Recognition of a surface loop of a 2-oxoglutarate dehydrogenase domain by a minibinder

The target was the 2-oxoglutarate dehydrogenase E1 component/KDG C-terminal domain-containing protein of Collibacillus ludicampi, possibly a single domain of it. All structures and binding effects described here were predicted by a model, and experiments might show otherwise.

Target sequence: MRVLDDPYTANNGKEVERLILCTGKVAIDLSAALETGAFATNRLAIVRVEQLYPFPQDDLLQVLKRYPRLREVVWVQEEPKNMGAWMYMQPRLQALIHTPLRYIGWPERSSPAEGMADVHEGNQKQIIDKTLNFD

Starting binder sequence: MEYDERLLDYLSEAPRETAAELRRRKEAKGYRAFLERRGDRVAVIARRDRDGERRTDTYLMKPR

Computed backbone of the complex, before any changes:
Amino acid sequence: MRVLDDPYTANNGKEVERLILCTGKVAIDLSAALETGAFATNRLAIVRVEQLYPFPQDDLLQVLKRYPRLREVVWVQEEPKNMGAWMYMQPRLQALIHTPLRYIGWPERSSPAEGMADVHEGNQKQIIDKTLNFD
Amino acid sequence: MEYDERLLDYLSEAPRETAAELRRRKEAKGYRAFLERRGDRVAVIARRDRDGERRTDTYLMKPR
Repeated sequence: MRVLDDPYTANNGKEVERLILCTGKVAIDLSAALETGAFATNRLAIVRVEQLYPFPQDDLLQVLKRYPRLREVVWVQEEPKNMGAWMYMQPRLQALIHTPLRYIGWPERSSPAEGMADVHEGNQKQIIDKTLNFD
Repeated sequence: MEYDERLLDYLSEAPRETAAELRRRKEAKGYRAFLERRGDRVAVIARRDRDGERRTDTYLMKPR
């Protein structure tokens, strides 16, 4: 069971205010966005959760110890809110942390016909921007 | 450390434009901006010291 800390953004844990948790490809997209220089990097950390089952409590607790000044934890996913790992992760993460826990991702999908194409075209950029730009 | 024009020359056009825009935006908000070499990256560091609180925003970019 493995949680990977992103060394690109975690050089000074004392400055980190937002811990970004994600799984899969979205971590790659976030790192690529940071490489453009468009977003400040010193107050955020991106942590990739590679294994959700069983829940990696001890690994996550070790990551949390690195960031003593967190103001929030954010779960980021590319799936709609009700179709990704958020529903599994939210209660388990909330039990571990003393900060607000926030979801950033696609909105909850109610049916296949409901505006999915329109939402998809804009949402990826908005997800990255909301996640990395928190002035 | 001051804004180092020699580090600007090290950057290719796109990251140089990004650094100049960051400087303008941050200085308009009361920050001092400077460049620092960080290994194979260049950092734009914006720092503001106000009412006893220091705020630092660091932007890392590839130079080319």

The 64-residue starting design laid its third strand along a target loop running from Gly37 to Arg43. In the middle, binder Thr56 and Thr58 made backbone hydrogen bonds, both with target Asn42 and the latter also with Thr41. At one end, binder Arg55 paired with target Asp135 and binder Asp57 with target Arg43, although each also lay near a like charge. Further along, binder Tyr59 covered target Ala38, Phe39 and Ala40, while binder Leu60 and Met61 rested against target Tyr8 and Gly37, respectively. Binder Arg41 and Lys62 formed salt bridges with target Glu35. All substitutions below were in the binder, and each design was built from, and compared with, the best design so far.

(1) With p.Arg41His and p.Thr56Trp, the design was far less likely to bind, by the model, and no reliable complex emerged. Histidine, short and mostly neutral, probably could not keep the second strand's salt bridge to target Glu35. Tryptophan may also have crowded the third strand where it bonded to target Asn42.

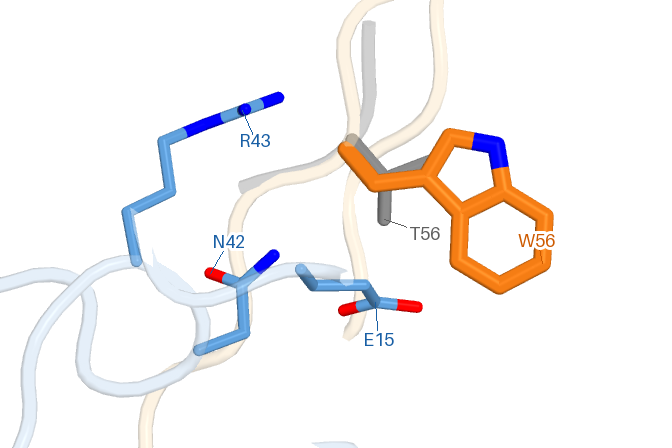
p.Thr56Trp near target Glu15, Asn42 and Arg43, with the old side chain gray, the new one orange and target residues blue. In every panel, a dashed line is a polar contact in that particular model; the text counts only contacts that most of the models share.

(2) The third-strand substitutions p.Tyr59Trp, p.Leu60Ile and p.Met61Phe were predicted to impair binding severely, leaving the binder's position uncertain. The original residues had touched target Ala38 to Ala40, Tyr8 and Gly37, respectively. All stayed hydrophobic, so shape was the likelier problem: larger rings may not have fitted so close to the target's backbone.

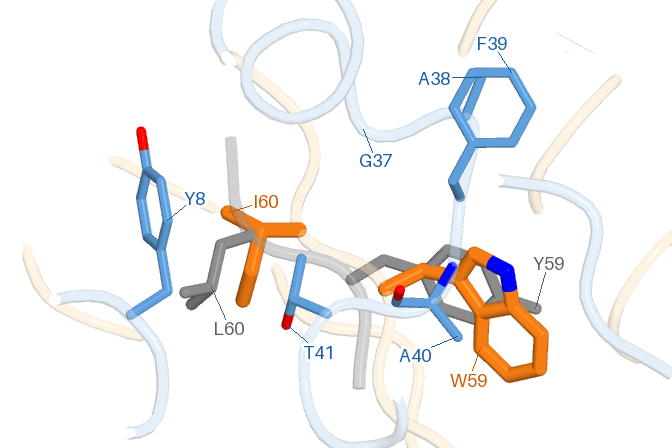
p.Tyr59Trp and p.Leu60Ile beside target Tyr8 and Gly37 to Thr41.

(3) A design carrying p.Thr18Ile, p.Arg55His and p.Leu60Ile ranked lower. In the binder's second helix, Ile18 settled against target Gly37, which threonine had only grazed. Binder Ile60 traded target Tyr8 for Thr41 and a backbone hydrogen bond with Gly37, and binder Lys62 gained one with target Glu35. Binder His55, however, lost the salt bridge to target Asp135, which may have outweighed these gains.

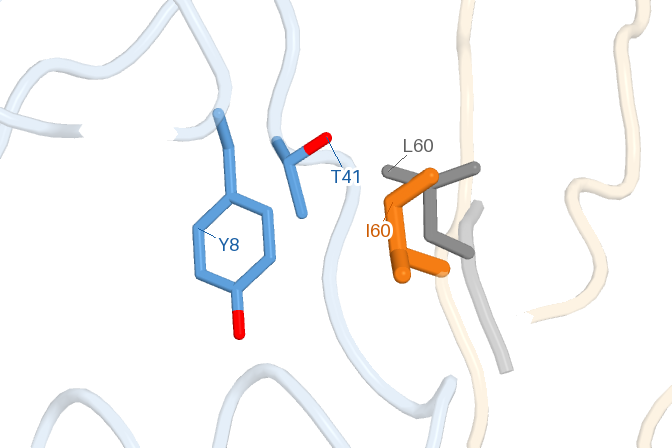
p.Leu60Ile with target Tyr8 and Thr41.

(4) Combining p.Thr58Gln and p.Leu60Thr made binding much less likely in the model, which could not place the binder with confidence. Threonine's branched side chain favors an extended strand, so glutamine may have loosened the backbone bonds from position 58 to target Thr41 and Asn42. At position 60, threonine offered less nonpolar surface to target Tyr8.

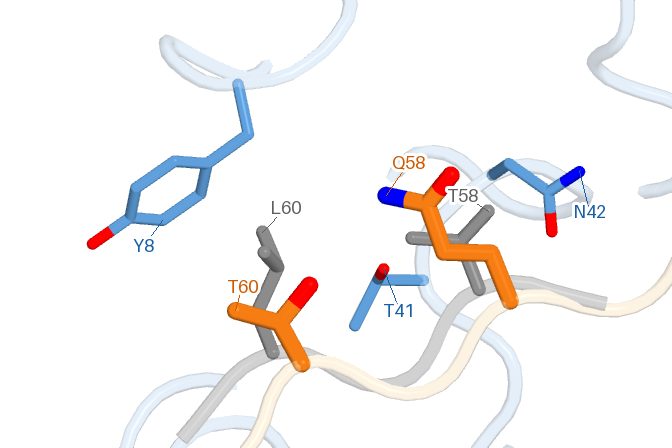
p.Thr58Gln and p.Leu60Thr near target Tyr8, Thr41 and Asn42.

(5) The pair p.Leu22His and p.Arg55Asp ranked far lower and gave no dependable arrangement. Binder Leu22, in the second helix, had only brushed target Gly37. Charge reversal at position 55 put an acid where arginine had paired with target Asp135, and the likely repulsion may have exceeded any attraction to target Arg43.

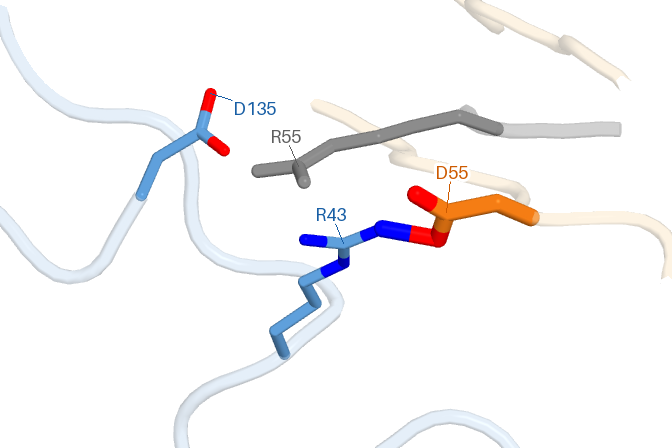
p.Arg55Asp with target Arg43 and Asp135.

(6) Together, p.Leu22Phe, p.Asp57Pro and p.Leu60Ile were predicted to impair binding greatly, and the complex was poorly defined. Proline removed the carboxylate that had paired with target Arg43. Lacking an amide hydrogen and restricting the backbone, it may also have distorted the binding strand, though the other substitutions could have contributed.

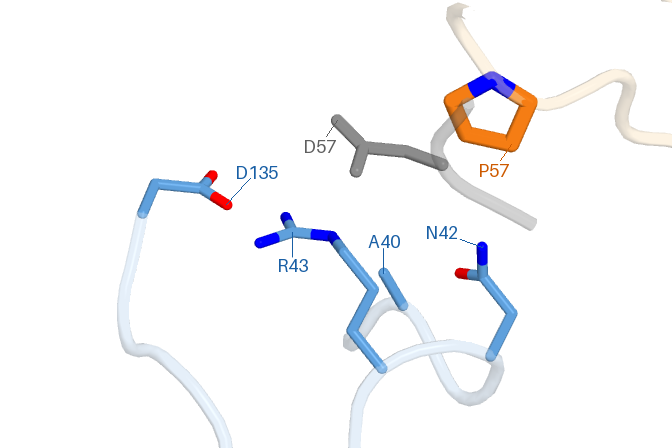
p.Asp57Pro, superposed on the earlier pose, with target Ala40, Asn42, Arg43 and Asp135.

(7) After p.Pro15Tyr, p.Leu22Tyr and p.Asp57Leu, the design ranked much lower, without a trustworthy docking position. Binder Pro15, in the second helix, had made no lasting target contact. Leucine at position 57 could offer no polar partner to target Arg43, and the two tyrosines may have disturbed how the helix sat.

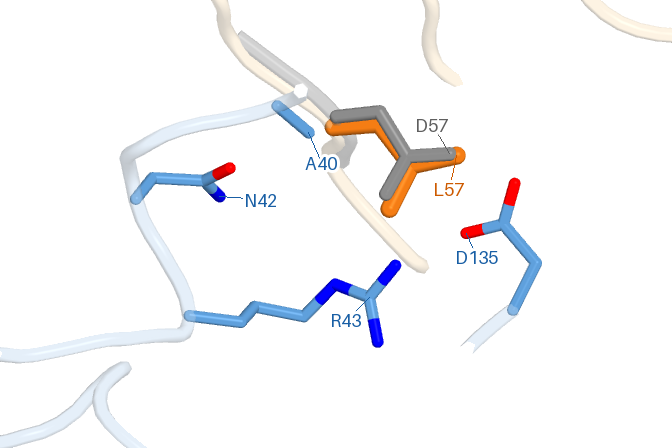
p.Asp57Leu, superposed on the earlier pose, with target Ala40, Asn42, Arg43 and Asp135.

(8) The model judged a design with p.Leu22Gln, p.Asp57Glu and p.Leu60Glu far less likely to bind and found no convincing complex. Position 57 kept its charge but grew longer near target Asp135, while an acid replaced the leucine against target Tyr8. Every design altering binder Leu22 had now fallen sharply, so a role in supporting the fold was also possible.

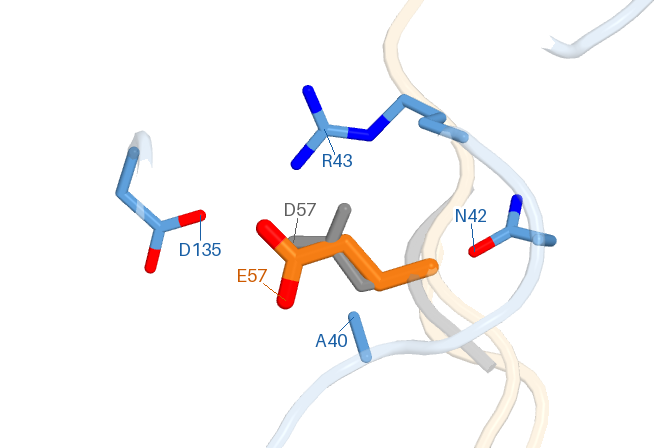
p.Asp57Glu, superposed on the earlier pose, with target Ala40, Asn42, Arg43 and Asp135.

(9) Introducing p.Thr18Ile and p.Asp57Asn was predicted to improve binding, and this became the best design so far. Binder Ile18 lay against target Thr36 and Ala38, making fuller contact than threonine had. Binder Asn57 stayed against target Ala40 and exchanged the salt bridge to Arg43 for a hydrogen bond. The neutral amide plausibly kept a polar partnership while relieving repulsion from target Asp135, although neither substitution was tested alone.

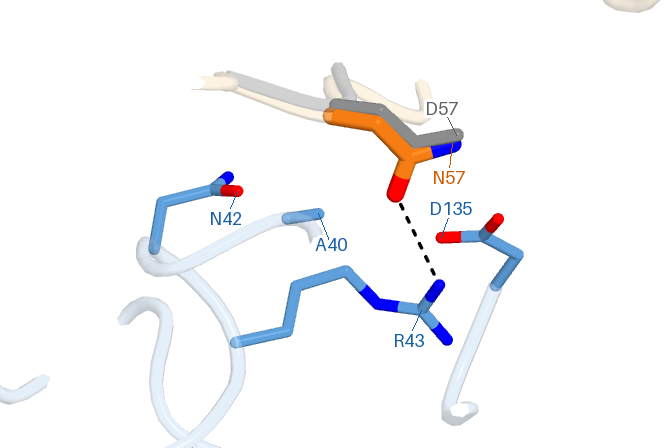
p.Asp57Asn with target Ala40, Asn42, Arg43 and Asp135.

(10) Adding p.Pro15Phe and p.Lys26Tyr to that design lowered its rank sharply, and the binder's placement became unreliable. Both sites were in the second helix, where Pro15 had no stable target contact and Lys26 only just reached target Asp135. Such slight contacts did not explain so large a fall.

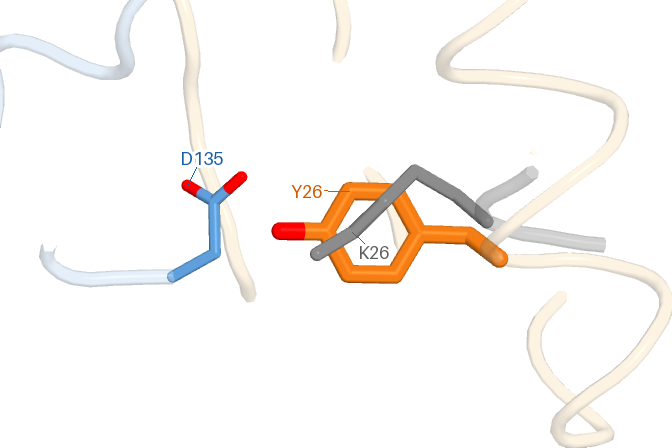
p.Lys26Tyr, superposed on the earlier pose, with target Asp135.

(11) With p.Arg41His and p.Tyr59His, binding was much less likely, by the model, and no clear complex formed. As in design 1, the arginine that paired with target Glu35 was gone. Position 59 also exchanged the broad ring covering target Ala38 to Ala40 for a smaller, more polar one.

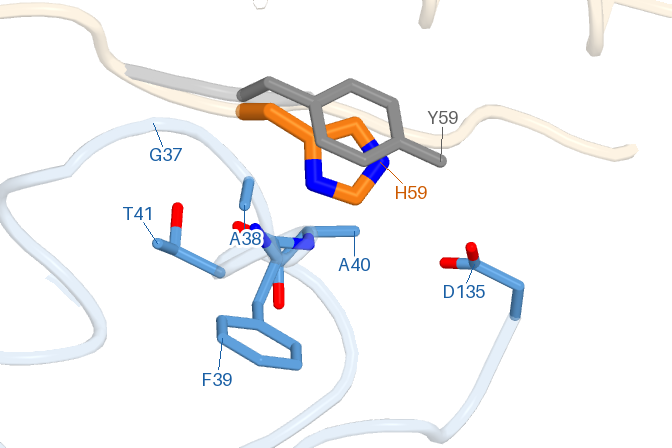
p.Tyr59His, superposed on the earlier pose, with target Gly37 to Thr41 and Asp135.

(12) A design with p.Glu5Ala and p.Tyr59His ranked far lower, its binding mode unresolved. Binder Glu5, in the first helix, had not engaged the target. Suspicion therefore fell on the loss of tyrosine's cover over the target loop, at least in this sequence background.

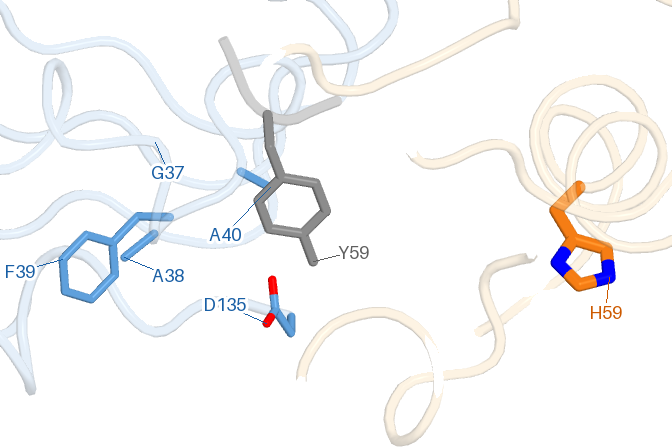
p.Tyr59His, superposed on the earlier pose, with target Gly37 to Ala40 and Asp135.

(13) Pairing p.Pro15Phe with p.Tyr59His was predicted to impair binding heavily, again without a credible complex. Of the replaced residues, only binder Tyr59 had made steady target contact. A larger hydrophobic side chain on the second helix apparently did not suffice to offset its replacement.

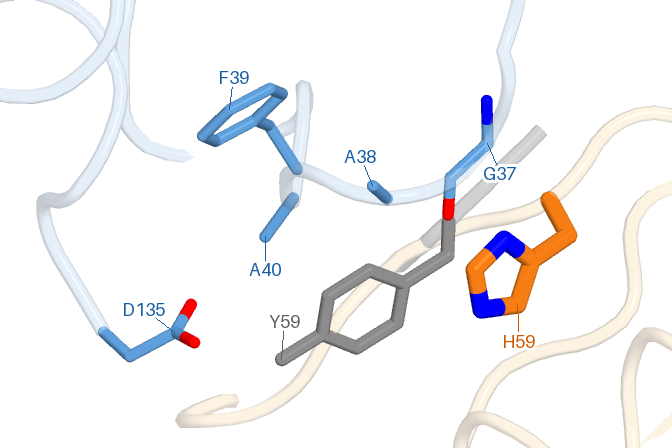
p.Tyr59His, superposed on the earlier pose, with target Gly37 to Ala40 and Asp135.

(14) The substitutions p.Glu36Arg and p.Asn57Phe left the design less likely to bind, by the model. Binder position 36, in the first strand, had no persistent target contact before or after, although binder Arg55 gained a salt bridge to target Glu17. Binder Phe57 lay against target Ala40, Arg43 and Asp135 but lost the hydrogen bond to Arg43. Covering charged groups with a nonpolar ring was probably a poor exchange.

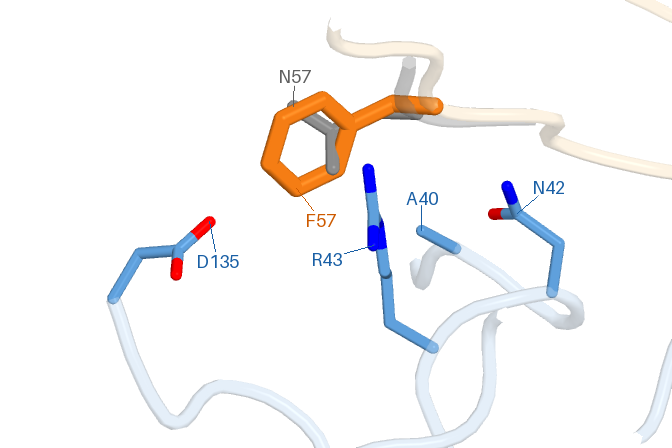
p.Asn57Phe with target Ala40, Asn42, Arg43 and Asp135.

(15) Bringing together p.Glu2Ile, p.Lys26Tyr and p.Tyr59His gave a much lower rank and no well-defined complex. Binder Glu2, in the N-terminal loop, had made no regular target contact. The other substitutions removed a positive charge near target Asp135 and shrank the ring over the target loop, but their shares could not be separated.

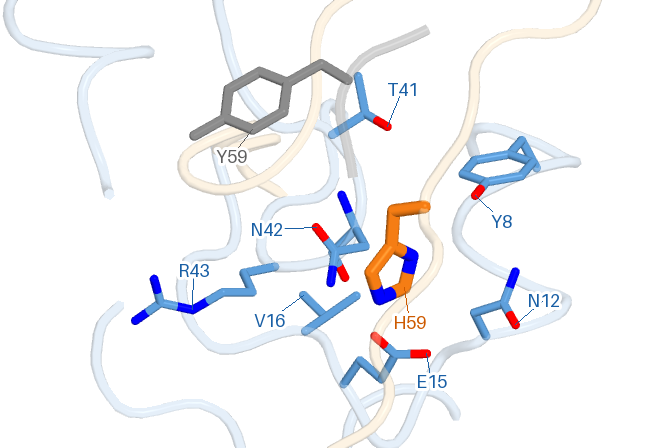
p.Tyr59His, superposed on the earlier pose, with target Tyr8, Asn12, Glu15, Val16 and Thr41 to Arg43.

(16) The combination of p.Pro15Phe, p.Lys26Tyr and p.Tyr59His ranked higher, and all three were carried forward. Binder His59 remained against target Phe39 and Ala40 and now hydrogen-bonded to the backbone of Gly37, Phe39 and Ala40. Binder Phe15 gained contact with target Thr36, Tyr26 skimmed target Ala40, and Ile18 lost its hold on target Ala38. Each pair from this trio had fared badly in designs 10, 13 and 15, the last with an additional substitution. The three thus seemed interdependent, perhaps because the helix's new rings seated the binder so that histidine could reach the loop's backbone.

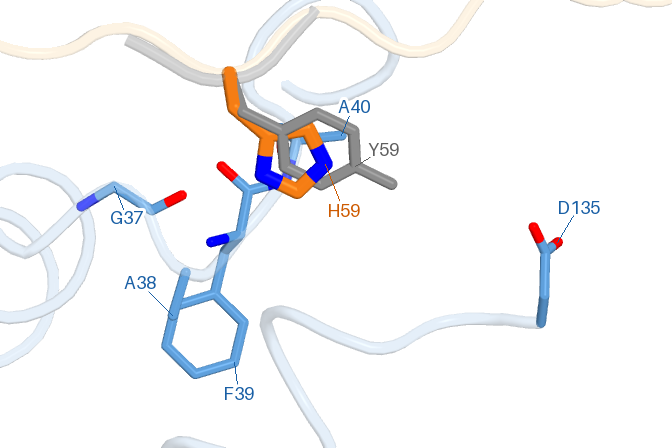
p.Tyr59His with target Gly37 to Ala40 and Asp135.

(17) Making p.Glu5Ala and p.Pro63Val was predicted to improve binding further, giving a new best design so far. Neither position, in the first helix and the C-terminal loop respectively, held a steady target contact before or after. The contacts offered no explanation, though alanine's preference for helices suggested a possible effect on the binder's own structure.

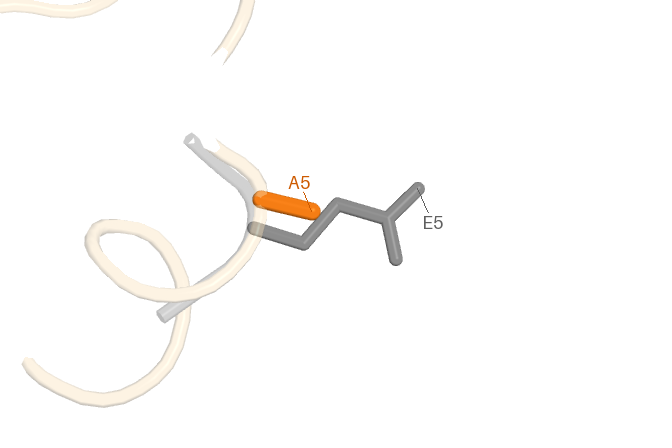
p.Glu5Ala, with no target residue near enough to be drawn.

(18) With p.Arg55Glu and p.Met61Lys, the design ranked far lower. Binder Glu55 lost arginine's salt bridge to target Asp135 and its contact with target Arg43. Binder Lys61 left target Gly37 for Thr36 and a hydrogen bond to the Glu35 backbone. Binder His59 gained a bond to the backbone of target Ala38, but Phe15 lost target Thr36. As in designs 3 and 5, removing Arg55 was a plausible cause.

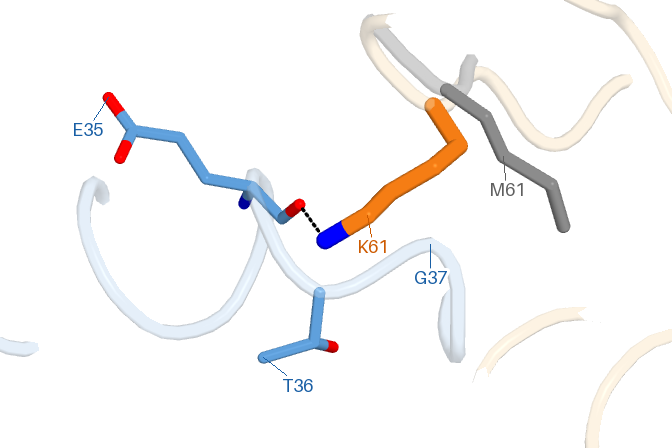
p.Met61Lys with target Glu35, Thr36 and Gly37.

(19) A design bearing p.Ile18Phe and p.Met61Leu was less likely to bind, by the model. Binder Phe18 pressed against target Gly37 and Ala38, whereas isoleucine had by then only grazed Thr36 and Gly37. Binder Leu61 kept methionine's contact with target Gly37. Binder His59, however, lost its bond to the backbone of target Phe39, suggesting that the new packing had disturbed the polar fit.

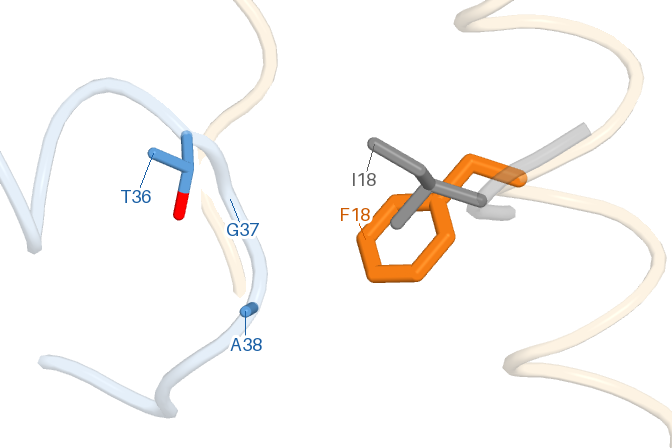
p.Ile18Phe with target Thr36, Gly37 and Ala38.

Design 17 was the best overall, ranking far higher than the start, with a confidently predicted interface. It carried p.Glu5Ala, p.Pro15Phe, p.Thr18Ile, p.Lys26Tyr, p.Asp57Asn, p.Tyr59His and p.Pro63Val.

Final binder sequence: MEYDARLLDYLSEAFREIAAELRRRYEAKGYRAFLERRGDRVAVIARRDRDGERRTNTHLMKVR

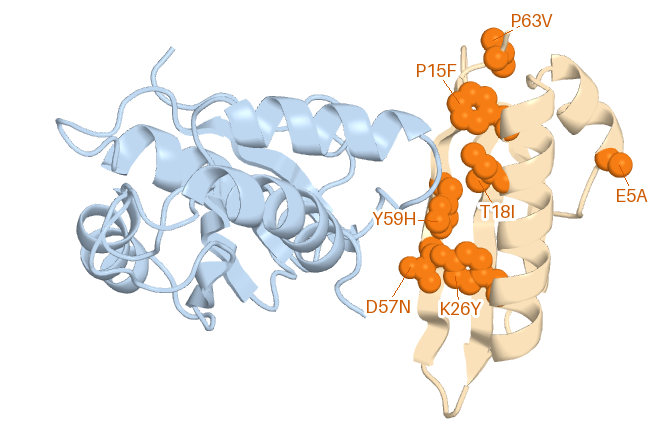
The final complex, with the target pale blue, the binder pale orange and side chains that differ from the start as orange spheres.

For this target, the predictions favored a strand running along the Gly37 to Arg43 loop, with binder Thr56 and Thr58 making backbone hydrogen bonds to target Asn42 and Thr41. They favored long, positive side chains at either end: binder Arg41 for target Glu35 and binder Arg55 for target Asp135. Position 57 did best with small, neutral, polar asparagine facing target Arg43, and position 61 with flexible methionine against target Gly37. Histidine at 59 bonded to the loop's backbone but was favored only together with binder Phe15, against target Thr36, and binder Tyr26. Isoleucine at 18 and the leucines at 22 and 60 were retained, although they made little steady target contact in the end.

The predictions disfavored histidine at 41 or 55, acids at 55, proline or bulky nonpolar groups at 57, and larger rings along the binding strand. Because substitutions were always made in groups, these preferences were inferences from combinations. Additional contact was not enough to raise a design's rank, and the model generally preferred designs that kept their polar partnerships with the target.